The starting design, an 83-residue minibinder, sat against a PH domain-containing protein from Clostridia, pairing one of its strands with a target strand and resting its helices against a target loop.

Target sequence: MKWIPGAGRAEDEQLEADYEKSTVQGKFRLGETYLFRKKALGVWYLAWREILWAYRQVEDVQSRLCCGTTNYEVEHLILVTEGGRRTDIRLEEKQDAETVLAWLARRNPATDIGFSPEKKEKYKN

Starting design: NNEEEEVKDGYVVRRGYSSDARQYRKISREMERLYNNPGVTDEELEEFLEAVEDDEALLMVLADWEDKDPEFYKRIMKLLAEN

Predicted starting complex, target first:
């Protein structure tokens, strides 16, 4: 299994142990130490403690069809780590974001959760 | 250009910055670029595959390559299967 770091690197043994005990939620697996995401190539991981700010973002997509305009929403989870690095993960539904954010709040109570102009300014890098 | 942004209670709404068709085109262009590089290494292909965020769009692009160049398709699928 190929491990893809979202931020800091971790040892394979630690990742394997946390992954085996993790809970599935949509595209994610929720470990005690790490958030995991299965990808076409490998498993992306990010320690809960490395996430400084996380929020849900909704994209309003306007699509033209032959007979009219169709609007739909795409859910995103945005994760901000040290150095202002942003990870944008497209979700199948908003409940995936809500569940991950609830787990993040438990695992790292110091994390900023949710979008606000104040937090946008705080993490402006 | 000017990105519309609407702040809600705890989340933000933005207009049309990505879509399935846009992700498909982005991945398709990158794969074409790699294909047209005769010296491309498996490591370079793996780096691209690791960077892909939309697996569904990737699979749609790969389906086109199965017809376009079966040997390149098999090379990519072998790399994916090793994980």
């Amino acid at each position: 299994m190929k491990w893809i770091p979202g931020a800091g690197r971790a040892e394979d043994e630690q990742l394997e142990a946390d992954y085996e005990k993790s809970t599935v939620q949509g595209k994610f697996r929720l470990g005690e130490t790490y958030l995991f995401r299965k990808k076409a190539l490998g498993v992306w991981y990010l320690a809960w403690r490395e996430i400084l700010w996380a929020y849900r973002q909704v994209e309003d997509v306007q699509s033209r069809l032959c007979c009219g305009t169709t609007n739909y929403e795409v859910e995103h989870l945005i994760l901000v780590t040290e150095g202002g690095r942003r990870t944008d993960i497209r979700l199948e539904e908003k409940q995936d974001a809500e569940t991950v954010l609830a787990w993040l709040a438990r695992r790292n109570p110091a994390t900023d959760i949710g979008f606000s102009p104040e937090k946008k300014e705080k993490y402006k890098n | 250009n000017n990105e519309e942004e609407e702040v809600k209670d705890g989340y933000v709404v933005r207009r049309g910055y990505s879509s399935d068709a846009r992700q498909y085109r982005k991945i398709s262009r990158e794969m074409e670029r790699l294909y047209n590089n005769p010296g491309v290494t498996d490591e370079e292909l793996e780096e691209f595959l690791e960077a892909v965020e939309d697996d569904e769009a990737l699979l749609m692009v790969l389906a086109d390559w199965e017809d376009k160049d079966p040997e390149f398709y098999k090379r990519i699928m072998k790399l994916l299967a090793e994980n």

Binder V12 and R14 made backbone hydrogen bonds along target R56, V58 and D60, while binder V7 and G10 met target F115. In a second patch, binder L49, E50, D55 and L80 gathered around the target loop of K39, A40 and L41. Every structure and every change in binding described here was computed, not measured. Each candidate was built on the best design so far, called the reference, and compared with it; edits always refer to binder positions.

Where Q23→N was made, the binder's predicted affinity climbed steeply. Neither amide, at this site in the first helix, kept a lasting contact with the target. Nearby, binder R15 settled against target D60 and binder S19 gained hydrogen bonds to target E59, while binder G16 lost its backbone bond to target D60. The shorter side chain may therefore have acted indirectly, by adjusting how the neighboring segment lay. This candidate became the reference.

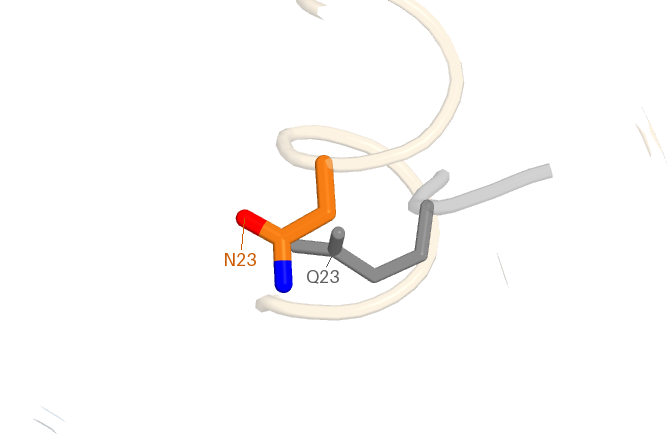
The Q23→N site, with the old side chain in gray and the new in orange; target residues, blue in close-ups, are too distant to appear here. Throughout, dashed lines are the polar contacts of just the one model drawn; the text goes by what most predictions agree on, which may be fewer bonds.

The D20→E candidate was assessed, and the computed verdict was strongly detrimental. In the first helix, the aspartate had formed a salt bridge with target R90, whereas the longer glutamate only lay against it. Binder D54 picked up a bridge to that arginine, but binder R15 lost its bridge to target D60 and binder Y17 left target E59. The extra methylene may have unsettled this stretch of the interface. The reference was kept.

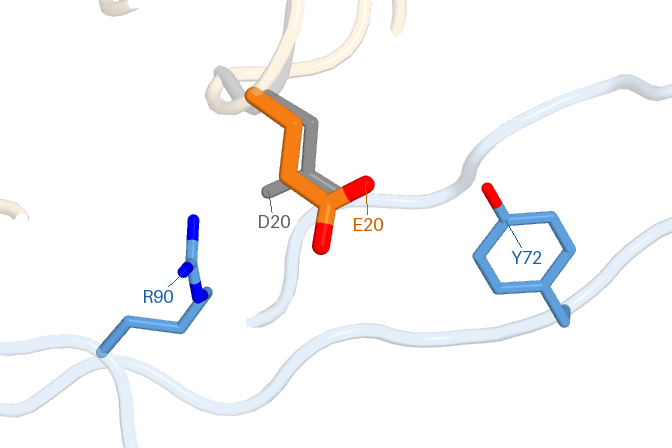
D20→E beside target Y72 and R90.

Taken on its own, Y17→E appeared neutral for predicted binding. This loop tyrosine had hydrogen-bonded to target Q57 and leaned on target E59, which the glutamate merely grazed. The ring's contacts seemed dispensable, and the edit was not carried forward.

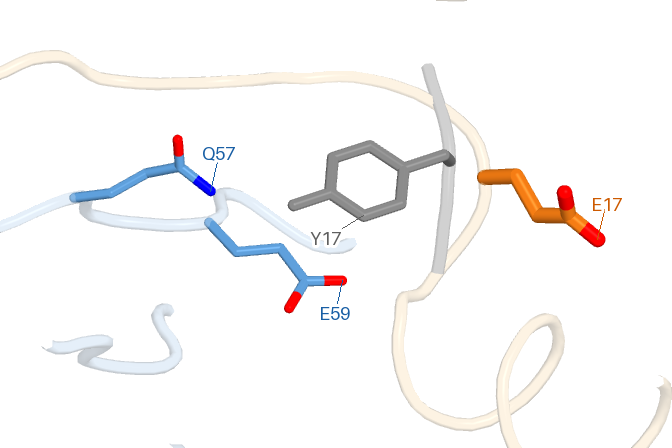
Y17→E with target Q57 and E59.

Modeling suggested that, upon K8→A + R22→H + E50→W, the binder lost much of its affinity. The candidate could not be placed reliably on the target, so its new contacts were unknown. In the reference, binder K8, in a loop, only brushed target F115, and binder R22, in the first helix, had no regular partner. Binder E50, in the second helix, lay against target K2, I4 and L41 and formed a salt bridge with the lysine. A bulky indole there was a plausible cause, but no edit was tested separately. All three were dropped.

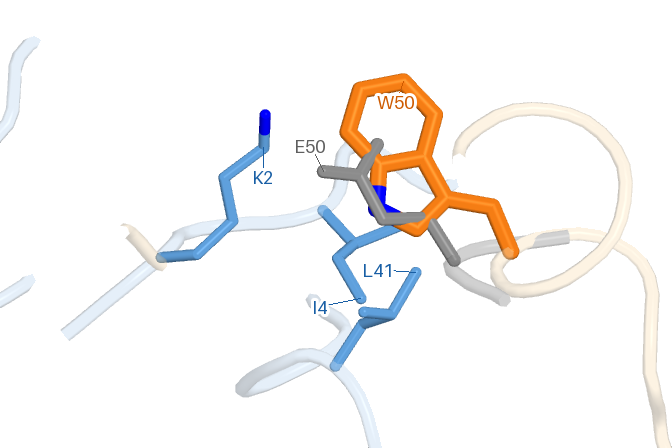
E50→W among target K2, I4 and L41.

With L59→Y in place, the binder's modeled affinity was preserved. The leucine, in the third helix, had made no persistent contact, and the longer tyrosine just reached target A40. Binder D54 also gained a salt bridge to target R90, without evident benefit. The reference stood.

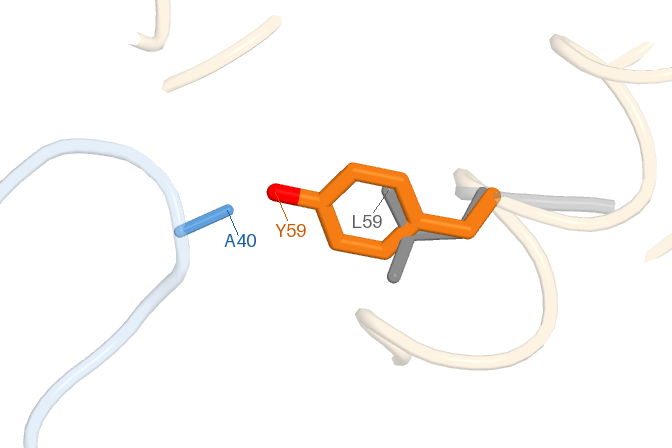
L59→Y near target A40.

For V12→Y, the predicted verdict was severely detrimental. The valine sat in the binder's second strand, its backbone bonded to target R56 and V58 and its side chain nestled among target Y55, Q57 and F115. No dependable arrangement emerged with tyrosine. Valine's compact, branched shape suits a strand, and a large ring probably could not fit without disturbing the pairing. Valine was retained.

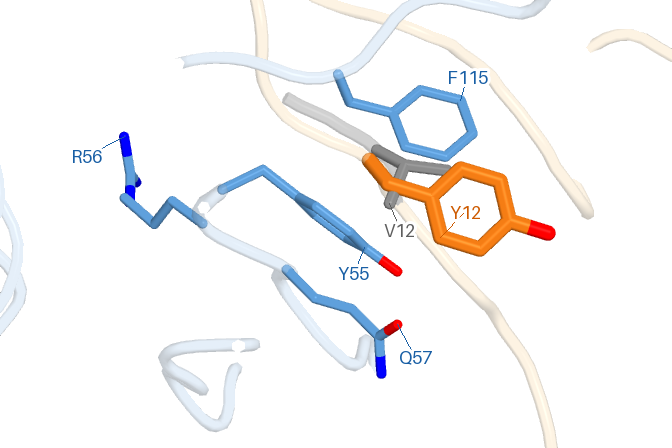
V12→Y with target Y55, R56, Q57 and F115.

Taken together, L49→Y + D55→N + E56→R appeared to disfavor predicted binding heavily. Binder L49, in the second helix, had touched target L41. In the third helix, binder D55 had rested on target K39 and A40 and hydrogen-bonded to the latter's backbone, while binder E56 had formed a salt bridge with target R90. The candidate's position on the target was uncertain. Crowding at the leucine, or a more positive surface facing basic target residues, could have been responsible, but the effects could not be separated. The set was discarded.

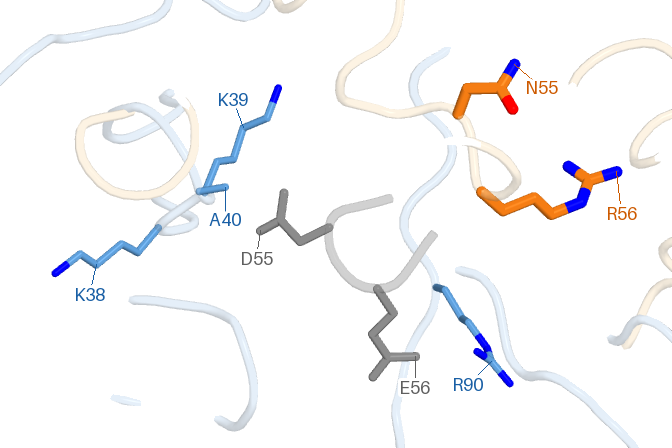
D55→N + E56→R, laid onto the earlier design's pose, with target K38, K39, A40 and R90.

Modeling indicated that, upon Y11→M, the binder lost affinity for the target. The loop tyrosine had spanned target R56 and V58, but methionine kept only the arginine contact, and the salt bridge from binder E5 to target K120 also disappeared. A flat ring probably covered this strand surface better than a flexible chain. The reference was unchanged.

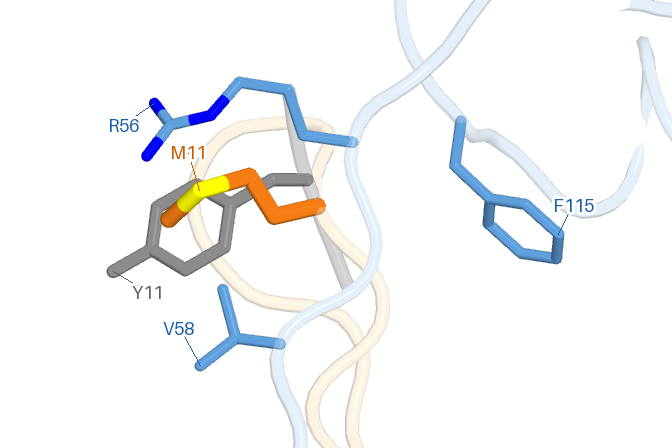
Y11→M with target R56, V58 and F115.

Where E53→D + L59→Y + E71→D was introduced, predicted affinity rose. In a binder loop, D53 kept the glutamate's salt bridge to target R37 and added one to target K39. Binder Y59 now sat against target A40, while position 71, in the fourth helix, held no lasting contact in either form. Because L59→Y alone had been neutral, the gain presumably needed at least one of the other edits, though none could be credited individually. All three entered the new reference.

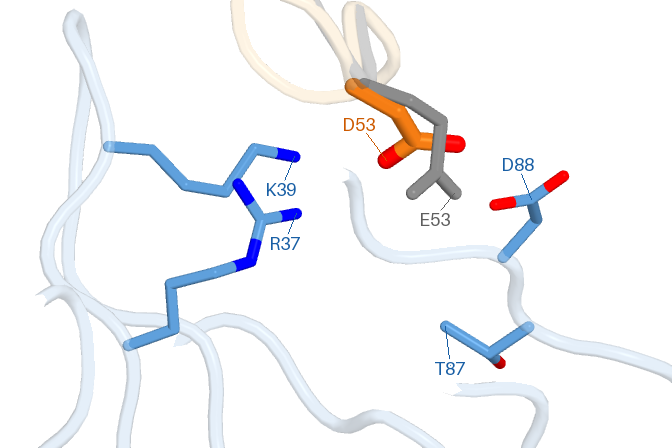
E53→D with target R37, K39, T87 and D88.

The R15→A candidate was evaluated and predicted to be inconsequential. Shortening this second-strand arginine removed its salt bridge with target D60 and left only a glancing contact; binder E56 also lost its bridge to target R90. Neither ion pair seemed essential, perhaps because surface charges are nearly as well satisfied by water. The reference kept its arginine.

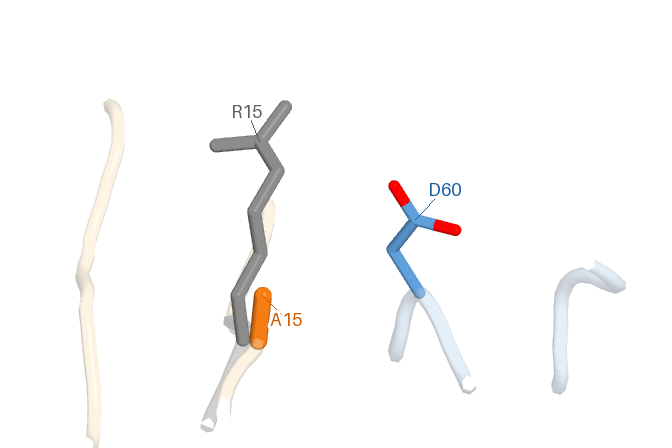
R15→A opposite target D60.

By itself, D55→F appeared to disfavor modeled binding strongly, and no trustworthy placement of the binder was found. Phenylalanine could not reproduce the aspartate's hydrogen bond to the backbone of target A40, and it brought a large ring to a close-fitting site beside target K39. Either change might have explained the loss. The result also made D55→N a reasonable suspect in the earlier combination, without proving its role. Aspartate stayed.

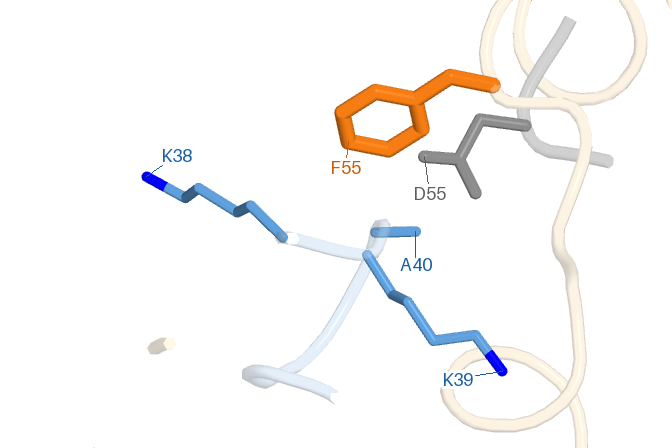
D55→F beside target K38, K39 and A40.

Modeling suggested that, upon G10→N + Y11→F + E50→I, the binder retained its affinity. In the binder's loop, N10 kept the backbone bond to target F115, and F11 still covered target R56 and V58. Binder I50 gave up the salt bridge with target K2 but preserved the packing against target K2, I4 and L41 and the backbone bond to target K39. Fit thus seemed to matter more than charge at position 50. Binder R14 and E56 also came near like charges, target R86 and E92 respectively. These edits were not adopted.

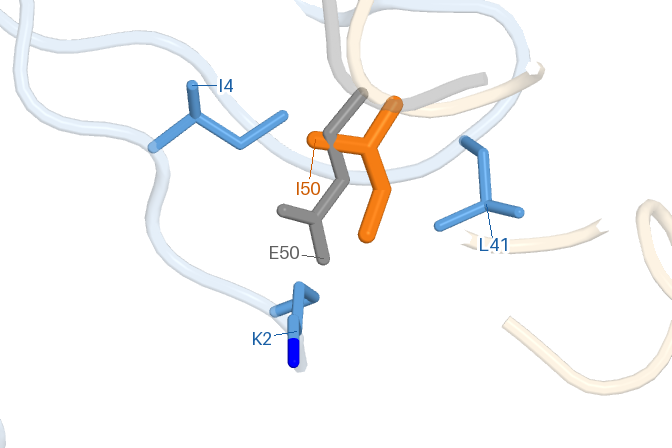
E50→I among target K2, I4 and L41.

When E56→D was made, computed affinity held steady. The shorter acid in the third helix no longer reached target R90, and binder R14 drew near the similarly charged target R86. Once again the bridge from position 56 appeared expendable. The reference remained as it was.

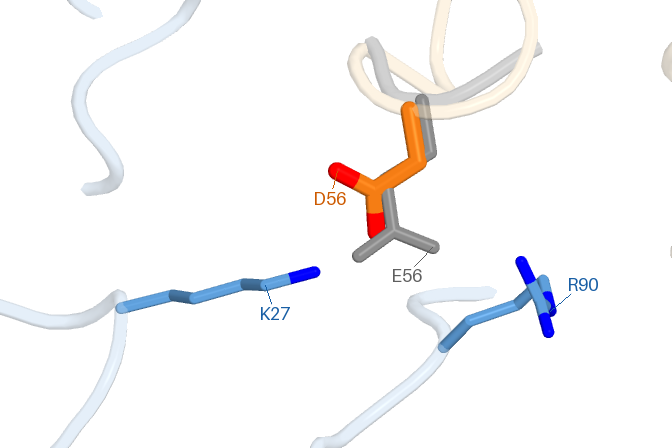
E56→D with target K27 and R90.

For Y11→F alone, the prediction was one of little consequence. Phenylalanine lay across target R56 and V58 just as tyrosine had. Set beside the methionine result, this implied that the aromatic ring mattered and the hydroxyl did not. Tyrosine was kept.

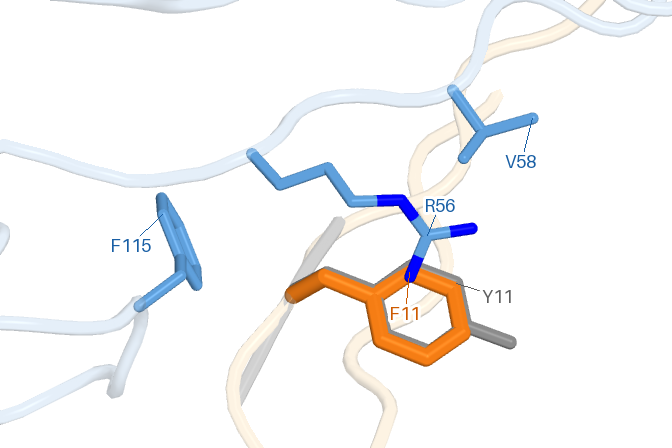
Y11→F with target R56, V58 and F115.

Taken on its own, D20→M appeared to favor predicted binding. Methionine surrendered the salt bridge to target R90 and scarcely met that residue. The arginine instead gained a hydrogen bond from binder S19 and a salt bridge with binder D54, while binder E56 formed a bridge with target K27. Glutamate at position 20 had also traded its bridge for that of binder D54, yet had fared much worse, so that exchange alone explained neither result. Removing the charge may have let the surrounding polar groups arrange themselves more favorably. This candidate became the reference.

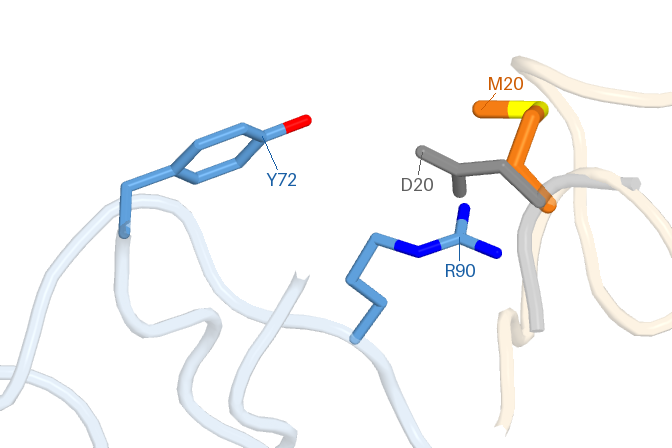
D20→M beside target Y72 and R90.

Modeling indicated that, upon D53→T, the binder's affinity changed little. The loop aspartate's salt bridge with target K39 gave way to a backbone hydrogen bond with target R37, suggesting that an acid was not required here. The edit was not taken up.

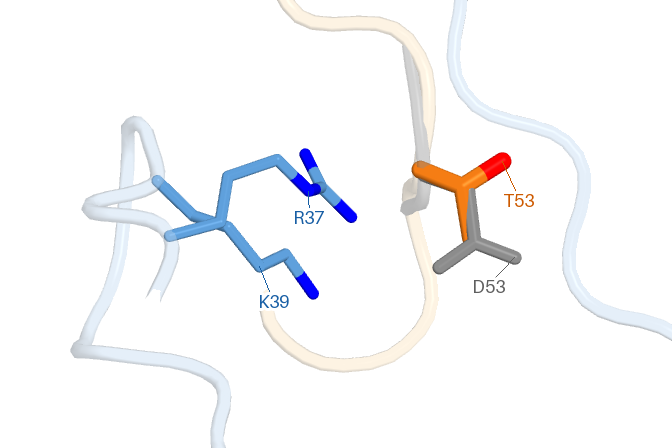
D53→T with target R37 and K39.

The best design overall carried D20→M + Q23→N + E53→D + L59→Y + E71→D. It had a confidently modeled interface and was predicted to bind far better than the starting design.

Final design: NNEEEEVKDGYVVRRGYSSMARNYRKISREMERLYNNPGVTDEELEEFLEAVDDDEALYMVLADWEDKDPDFYKRIMKLLAEN

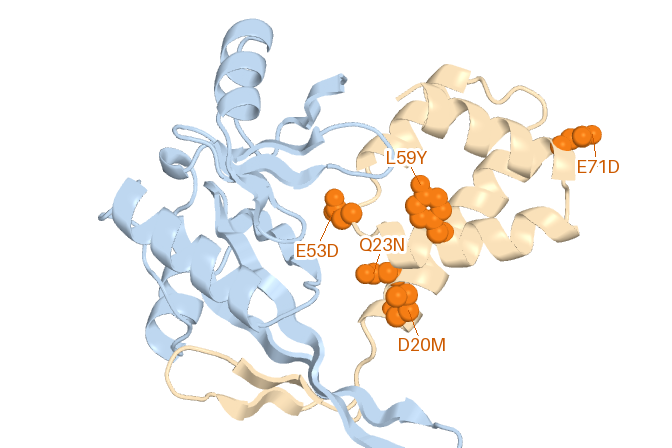
The final complex, with the target in pale blue, the binder in pale orange and the side chains that differ from the start as orange spheres.

For this target, the predictions favored a binder that held two patches. Along the target strand from Y55 to D60, they favored backbone pairing through binder V12 and R14, a compact side chain at position 12 and an aromatic ring at position 11. At the target loop from K39 to L41, they favored a small hydrogen-bond acceptor, aspartate, at binder position 55, with glutamate or apparently isoleucine at 50; binder L49 and L80 supplied nonpolar contacts, though neither was tested alone. In the binder's first helix, methionine at 20 and asparagine at 23 were preferred despite little direct contact, while the salt bridges from binder positions 15, 53 and 56 each seemed optional. The choices to avoid were large rings at binder positions 12 and 55, and possibly 50, along with methionine at 11 and glutamate at 20.